Nanobody variants against a PqqD family protein

The target was a PqqD family protein with the sequence: MVSDPATIYPIRSEHVTWKALDGESVLLHLETGVYFSLNETGTAAWELFDGATPLAAVGEAICARFNVSAEQVRQDLFELTQTLQEEGLVEIHEDPATPPGTDRS

The starting nanobody, numbered sequentially along its chain, was: EVQLVESGGGLVQPGRSLTLSCAASGFTFSSYMMGWYRQAPGKQRELVAAIIDEWTGYADSVKGRFTISRDNAKNSIYLQMNSLRPEDTALYYCARWSSGYYAFPDVWGQGTQVTVSS

Structure prediction before any mutation:
């Protein structure tokens, strides 16, 4: 794998307004005008994109909550995060090894 | 032919109200996200408000002052603009998003000018 899901931390962009209703959601990028709608599983993932939950843990939470296979979840999350990142709806942080307050020079 | 026609712009004093209308034709109106953009001289076009079904979204600069609404029977959206400020002066455009779960504005009206000045 090119990127390790345990070290990738998606975070929702500050430029996105969104609303969840009945387990589904709509996302709108306030600068680009890009719109995305998410079904129930996509919404659950989106709500976990807080910059503190690695993608691997997001996948585990989806598997625990929904009746879907781990393989399908991994594929779907990879595609979703790639699409959302390409459109500026999420940012991907790849350096969780420098936690806040670590001071080494 | 897909068309969006804005109306209701004008010159108003600060603190006053104005309602913009956008009449749509040539597509199944109720299925699409619709919204308002504005462009002030020398600035980039910016999103003001959008609506799909019951969901509405607003730029921070207009929250609490502007309200977007839609009337599917009239194939129209509206922008109620209250407490207008000089910085709201702009050409206001109606927009339709493309269809689907992944969409972006793909149809634009010609715009209606709003000028807020004493």
């Amino acid at each position: 794998m090119v990127s390790d899901p345990a070290t990738i931390y998606p975070i929702r962009s500050e430029h996105v307004t969104w609303k969840a209703l009945d387990g589904e959601s709509v996302l709108l990028h306030l600068e680009t005008g890009v719109y995305f709608s998410l079904n129930e599983t996509g919404t659950a993932a989106w709500e976990l994109f807080d910059g503190a939950t690695p993608l691997a843990a997001v996948g585990e939470a989806i598997c625990a909550r929904f009746n879907v296979s781990a393989e399908q979840v991994r594929q779907d999350l990879f595609e979703l995060t790639q699409t959302l990142q390409e459109e500026g709806l999420v940012e991907i942080h790849e350096d969780p090894a420098t936690p806040p307050g670590t001071d080494r020079s | 032919e897909v068309q969006l026609v804005e109306s209701g712009g004008g010159l108003v004093q600060p603190g006053r109200s104005l309602t913009l209308s956008c009449a749509a034709s040539g597509f199944t109106f109720s299925s699409y996200m619709m919204g308002w953009y504005r462009q002030a001289p020398g600035k980039q076009r910016e999103l003001v408000a959008a609506i799909i079904d019951e969901w509405t979204g607003y730029a921070d600069s207009v929250k609490g002052r502007f309200t977007i609404s839609r009337d599917n029977a009239k194939n129209s959206i509206y922008l109620q603009m209250n407490s207008l400020r000089p910085e709201d002066t702009a050409l206001y455009y109606c927009a339709r998003w493309s269809s689907g779960y992944y969409a972006f504005p793909d149809v634009w009206g010609q715009g209606t000018q709003v000028t807020v000045s004493s």

Structures and shifts in binding were all predicted by computation, and none was checked by experiment.

The Gly100→Phe mutant, in CDR3, had weaker predicted binding than the starting design, which remained the baseline. Gly100 had only grazed the target's Tyr35. The mutant could not be placed reliably on the target, so its contacts offered no explanation.

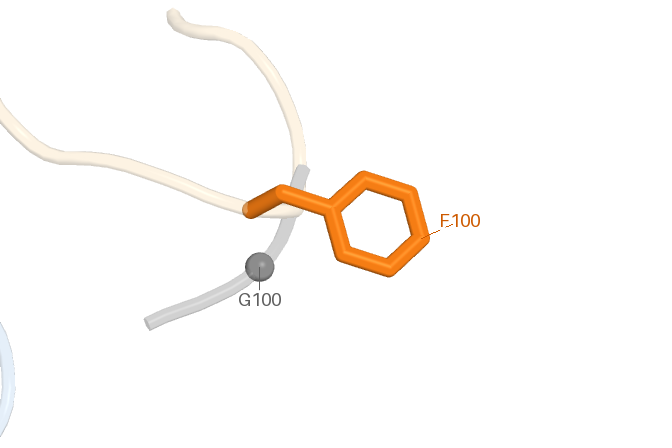
Gly100→Phe overlaid on the baseline pose, with the old side chain gray and the new one orange; target residues, blue in close-ups, are too distant to appear here. Here and below, any dashes link polar atoms that lie close in one sampled model; only those that persist from model to model count as bonds in the text.

Tyr101→His + Pro105→His, both in CDR3, was expected to reduce affinity. Tyr101 had rested against the target's Phe36 and formed a main-chain hydrogen bond with its Ser37, while Pro105 had lain against its Gly33. No dependable binding mode emerged with the more polar histidines, and the effects of the two changes could not be separated.

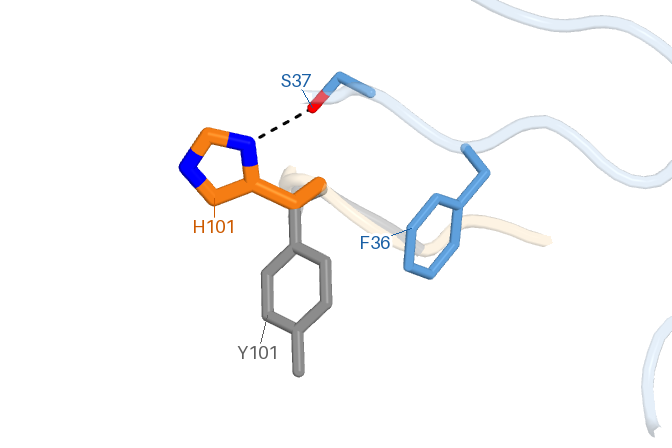
Tyr101→His with target residues Phe36 and Ser37.

With Tyr102→Leu in CDR3, predicted affinity increased greatly, and this mutant became the baseline. The tyrosine had contacted the target's Val34, Phe36 and Glu87, hydrogen bonding to the glutamate. Leucine gave up that bond and the Val34 contact but still packed against Phe36 and Glu87. Meanwhile, the binder's Phe104 gained contact with the target's Val34 and Glu87. A compact, branched side chain may have let the loop settle more closely, outweighing the lost hydrogen bond.

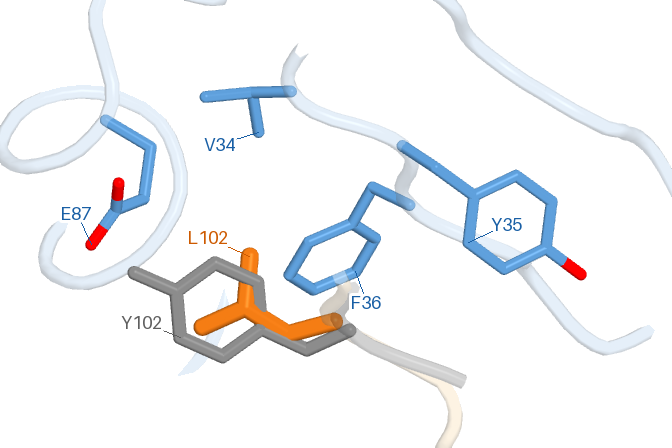
Tyr102→Leu with target residues Val34, Tyr35, Phe36 and Glu87.

Leu102→Arg + Phe104→Arg was expected to enhance affinity, and both changes were carried forward. Arg102 kept the leucine's contacts, reached the target's Thr83, and formed salt bridges with its Glu86 and Glu87. Arg104 stayed against the target's Val34 and also paired with Glu87, a helix residue. Arginine plausibly suited this site because its hydrocarbon stem can cover nonpolar surface while its charged tip reaches a carboxylate, although neither change could be credited alone.

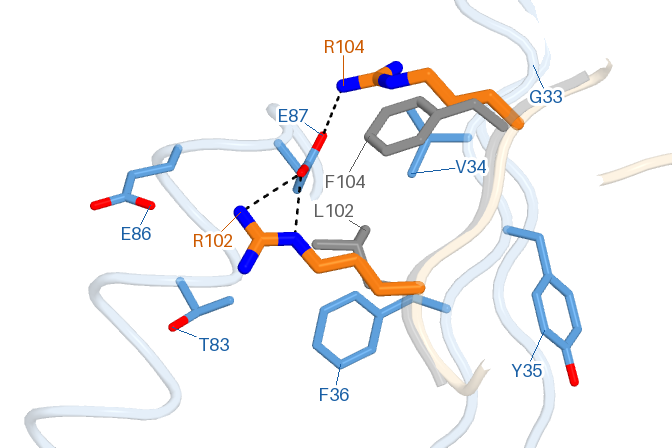
Leu102→Arg + Phe104→Arg with target residues including Val34, Phe36, Thr83, Glu86 and Glu87.

In CDR2, Gly57→Ser gave stronger predicted binding and joined the baseline. Glycine had made no persistent contact, whereas serine brushed the target's Thr17, Leu28 and Leu30. The binder's nearby Trp55 also gained contact with the target's Trp18, so the benefit may have come partly from a small adjustment of the loop.

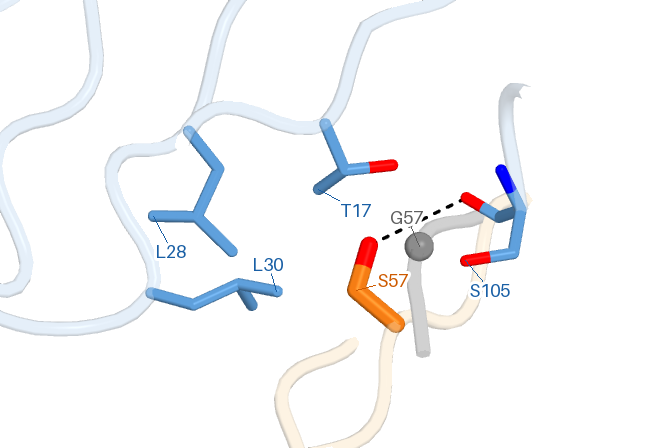
Gly57→Ser with target residues including Thr17, Leu28 and Leu30.

For Ala103→Trp in CDR3, predicted affinity decreased sharply. Alanine had nestled against Tyr35, on a strand of the target, with their backbones hydrogen bonded. The mutant had no reliable modelled position. Backbone pairing holds two chains close together, which probably left too little room for an indole ring.

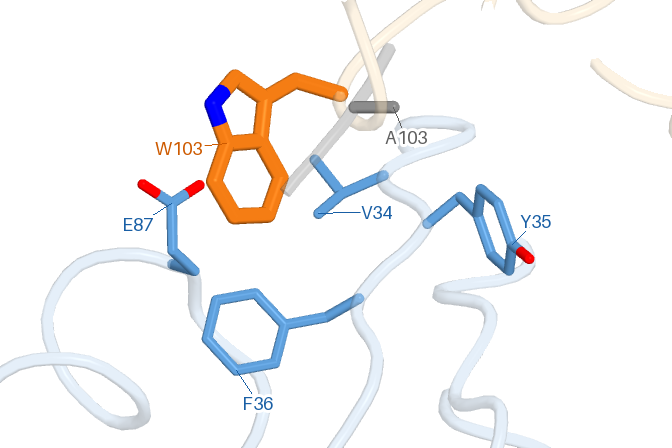
Ala103→Trp with target residues Val34, Tyr35, Phe36 and Glu87.

Tyr101→Lys left predicted affinity essentially unchanged, and the baseline kept its tyrosine. Lysine lost the packing against the target's Phe36 but preserved the main-chain hydrogen bond with its Ser37. This suggested that the backbone mattered more here than the aromatic ring.

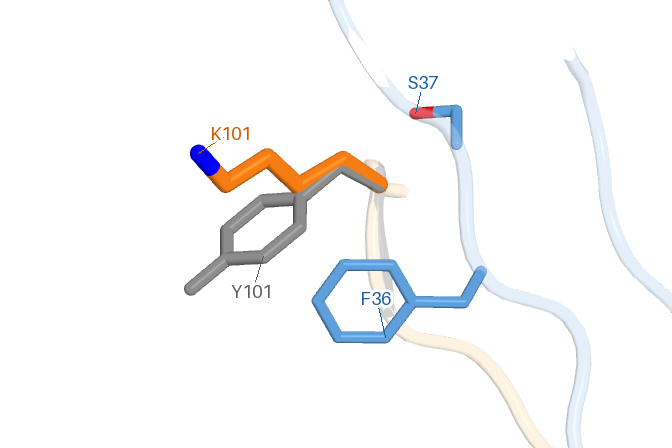
Tyr101→Lys with target residues Phe36 and Ser37.

The Arg102→Leu + Pro105→Ala mutant showed stronger predicted binding and replaced the baseline. The restored leucine packed against the target's Phe36 and Glu87 without the arginine's salt bridges to Glu86 and Glu87. Pro105 had by then only skimmed the target's Gly33, and alanine made no lasting contact. These losses did not explain the gain, which could have come from either change. They did suggest that a charge at binder position 102 was dispensable with Arg104 present.

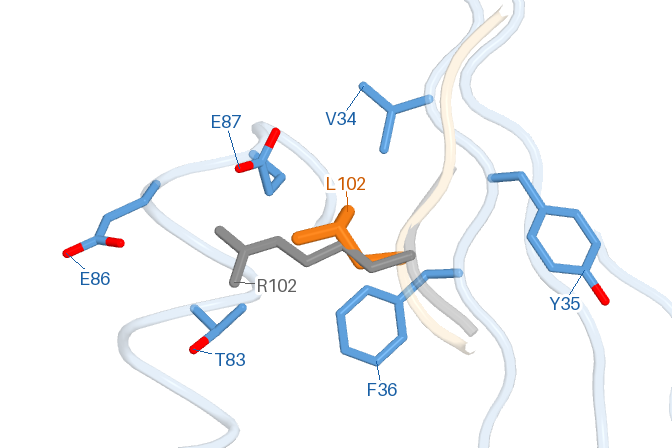
Arg102→Leu with target residues including Phe36, Thr83, Glu86 and Glu87.

Ser57→Arg was expected to reduce affinity. Serine's light contacts with the target's Thr17, Leu28 and Leu30 gave way to packing and a hydrogen bond at Thr17 alone, and the binder's Met33, in CDR1, came to lie against the target's Leu28. The new contacts did not account for the decline, though a small residue may simply have fitted this space better.

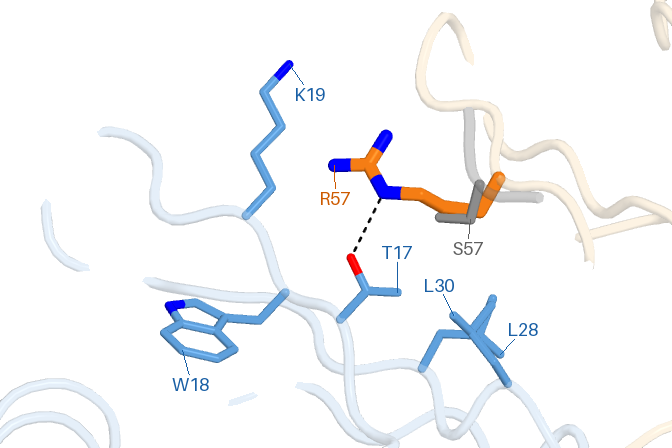
Ser57→Arg with target residues Thr17, Trp18, Lys19, Leu28 and Leu30.

With Ile52→Val + Ala103→Tyr, predicted binding was much weaker. Ile52 in CDR2 and Ala103 in CDR3 had both touched the target's Tyr35, and the mutant yielded no trustworthy complex. The result resembled that of tryptophan at position 103, but shortening the isoleucine might also have contributed.

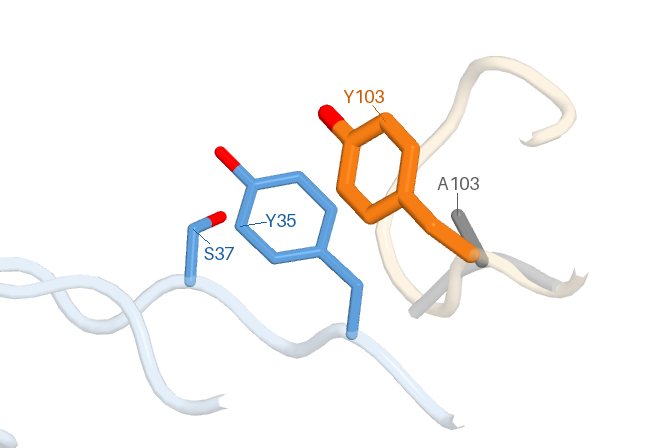
Ala103→Tyr with target residues Tyr35 and Ser37.

The CDR2 change Trp55→Leu greatly decreased predicted affinity. Tryptophan had spread across the target's strand residues Thr17, Trp18, Lys19, Val26 and Leu28, of which leucine reached only Lys19. The binder's Met33 gained contact with the target's Leu28, and its Thr56 gained a backbone hydrogen bond to the target's Lys19, but these did not compensate. The patch appeared to need the breadth of the indole, which a smaller hydrophobic group could not supply.

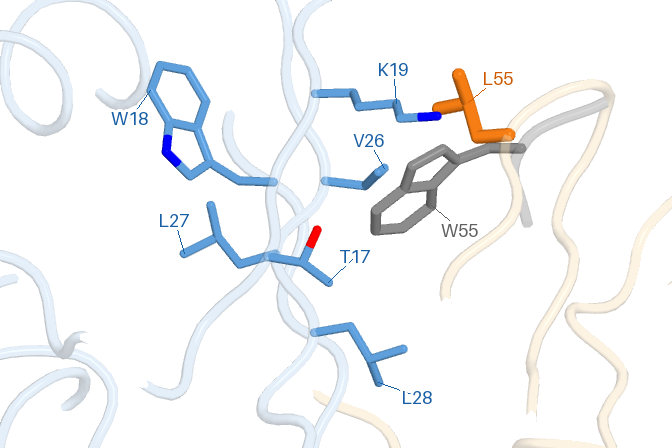
Trp55→Leu with target residues Thr17, Trp18, Lys19, Val26, Leu27 and Leu28.

Trp97→Arg + Ala103→Ser, both in CDR3, was expected to reduce affinity severely. Trp97 had hydrogen bonded to the backbone of the target's Gly33, near the pairing of Ala103 with the target's Tyr35. How the mutant would sit was uncertain. Serine is small, so bulk at position 103 was an unlikely cause; its polarity, the replacement of Trp97, or both could have been responsible.

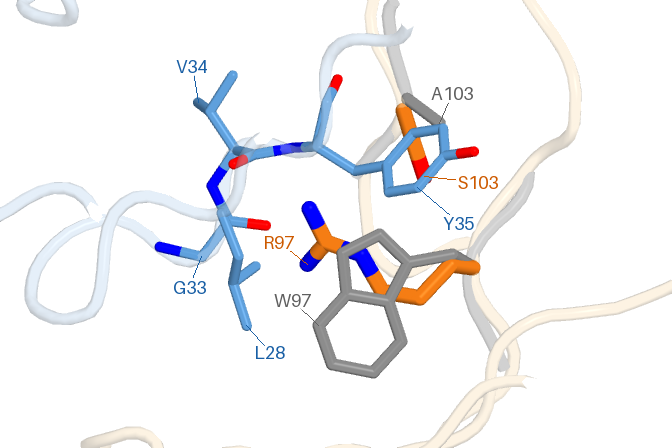
Trp97→Arg + Ala103→Ser overlaid on the baseline pose, with target residues Leu28, Gly33, Val34 and Tyr35.

For Gly100→Val + Leu102→Asn, predicted binding was far weaker. Valine lost the glycine's faint contact with the target's Tyr35. Asparagine hydrogen bonded to the target's Glu87 but no longer packed against it or against Phe36, and the main-chain bond between the binder's Tyr101 and the target's Ser37 disappeared. Either the restricted backbone of valine or the loss of nonpolar packing could have displaced the loop.

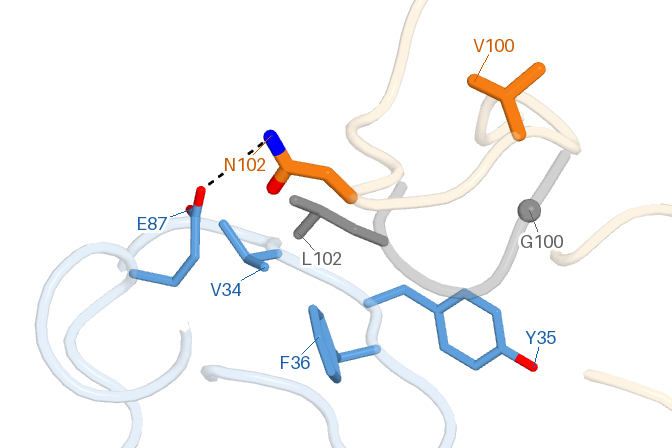
Gly100→Val + Leu102→Asn with target residues Val34, Tyr35, Phe36 and Glu87.

Tyr101→Met + Leu102→Met produced a large decrease in predicted affinity. Both methionines retained the earlier contacts with the target's Phe36, Ser37 and Glu87 between them, and Met101 added further backbone hydrogen bonding to Ser37. The contacts therefore did not explain the result, although ordering such flexible side chains may have carried a cost.

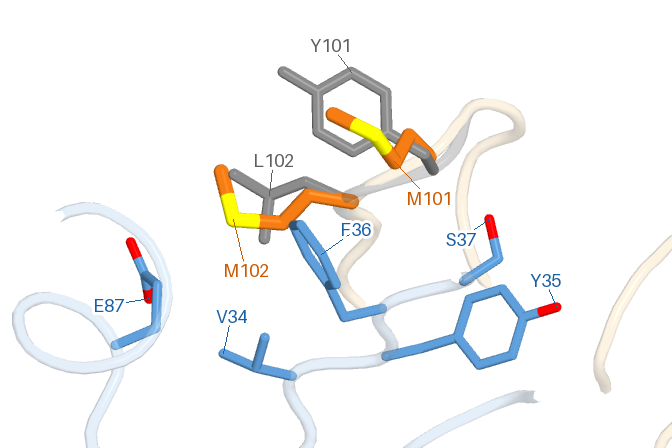
Tyr101→Met + Leu102→Met with target residues Val34, Tyr35, Phe36, Ser37 and Glu87.

The Trp55→Leu + Ala103→Leu mutant had much weaker predicted binding. It altered both the broad contact around the target's Trp18 and Val26 and the close approach to its Tyr35, and no convincing bound arrangement was found. Because Trp55→Leu had been very costly alone, the share due to Leu103 remained unknown.

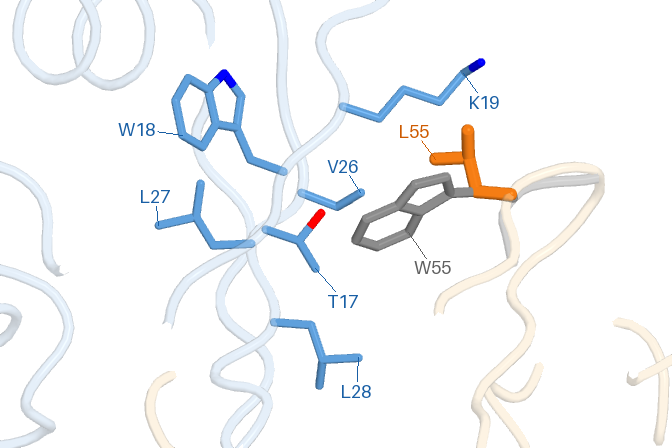
Trp55→Leu overlaid on the baseline pose, with target residues Thr17, Trp18, Lys19, Val26, Leu27 and Leu28.

With Tyr101→Val + Ala103→Phe, predicted affinity decreased steeply. The replaced residues had formed main-chain bonds with the target's Ser37 and Tyr35, respectively, and the mutant's placement could not be resolved. Crowding at position 103 was consistent with the earlier mutants, though an effect of valine could not be excluded.

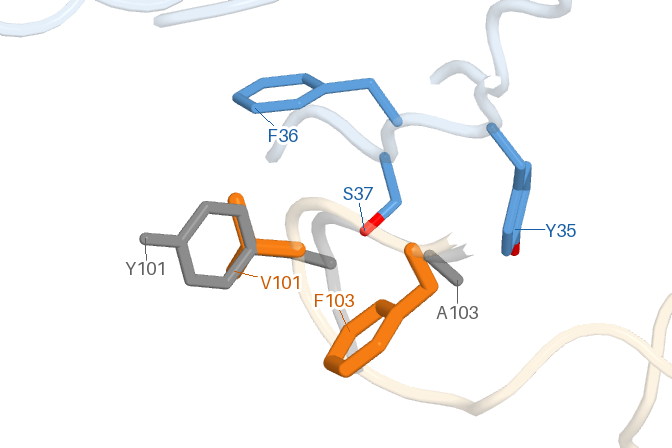
Tyr101→Val + Ala103→Phe with target residues Tyr35, Phe36 and Ser37.

The best design overall carried Gly57→Ser + Tyr102→Leu + Phe104→Arg + Pro105→Ala. Its interface was modelled with confidence, and its predicted binding was far stronger than that of the starting nanobody. Its sequence was: EVQLVESGGGLVQPGRSLTLSCAASGFTFSSYMMGWYRQAPGKQRELVAAIIDEWTSYADSVKGRFTISRDNAKNSIYLQMNSLRPEDTALYYCARWSSGYLARADVWGQGTQVTVSS

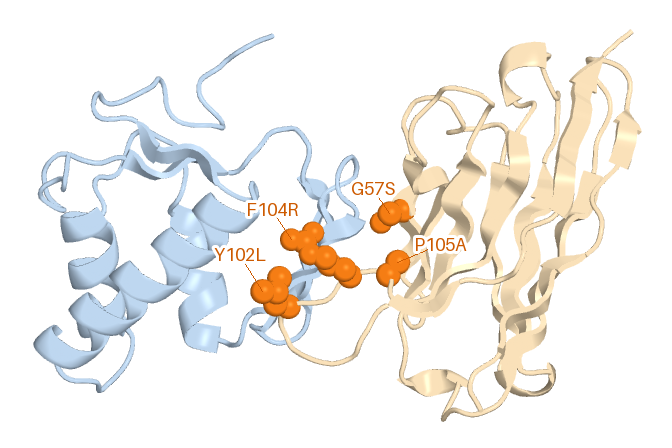
The whole final complex, with the target pale blue, the binder pale orange and the side chains that differ from the start as orange spheres.

Taken together, the predictions favored a binder whose CDR3 backbone, at positions 101 and 103, paired with the target's Ser37 and Tyr35. Position 103 was best as alanine, whereas 101 accepted tyrosine or lysine. The preferred loop set a compact hydrophobic leucine at 102 against the target's Phe36 and an arginine at 104 against its Val34 and Glu87. In CDR2, the predictions favored a broad tryptophan at 55 and a small serine at 57. The binder's Met33 and Ile52 against the target's Tyr35, framework Leu47 against the target's Leu28 and Leu30, and Trp97 bonded to the target's Gly33 completed the interface. The predictions argued most directly against bulk at binder positions 100 and 103, arginine at 57, tyrosine at 102, and trading the tryptophan at 55 for a smaller aliphatic residue.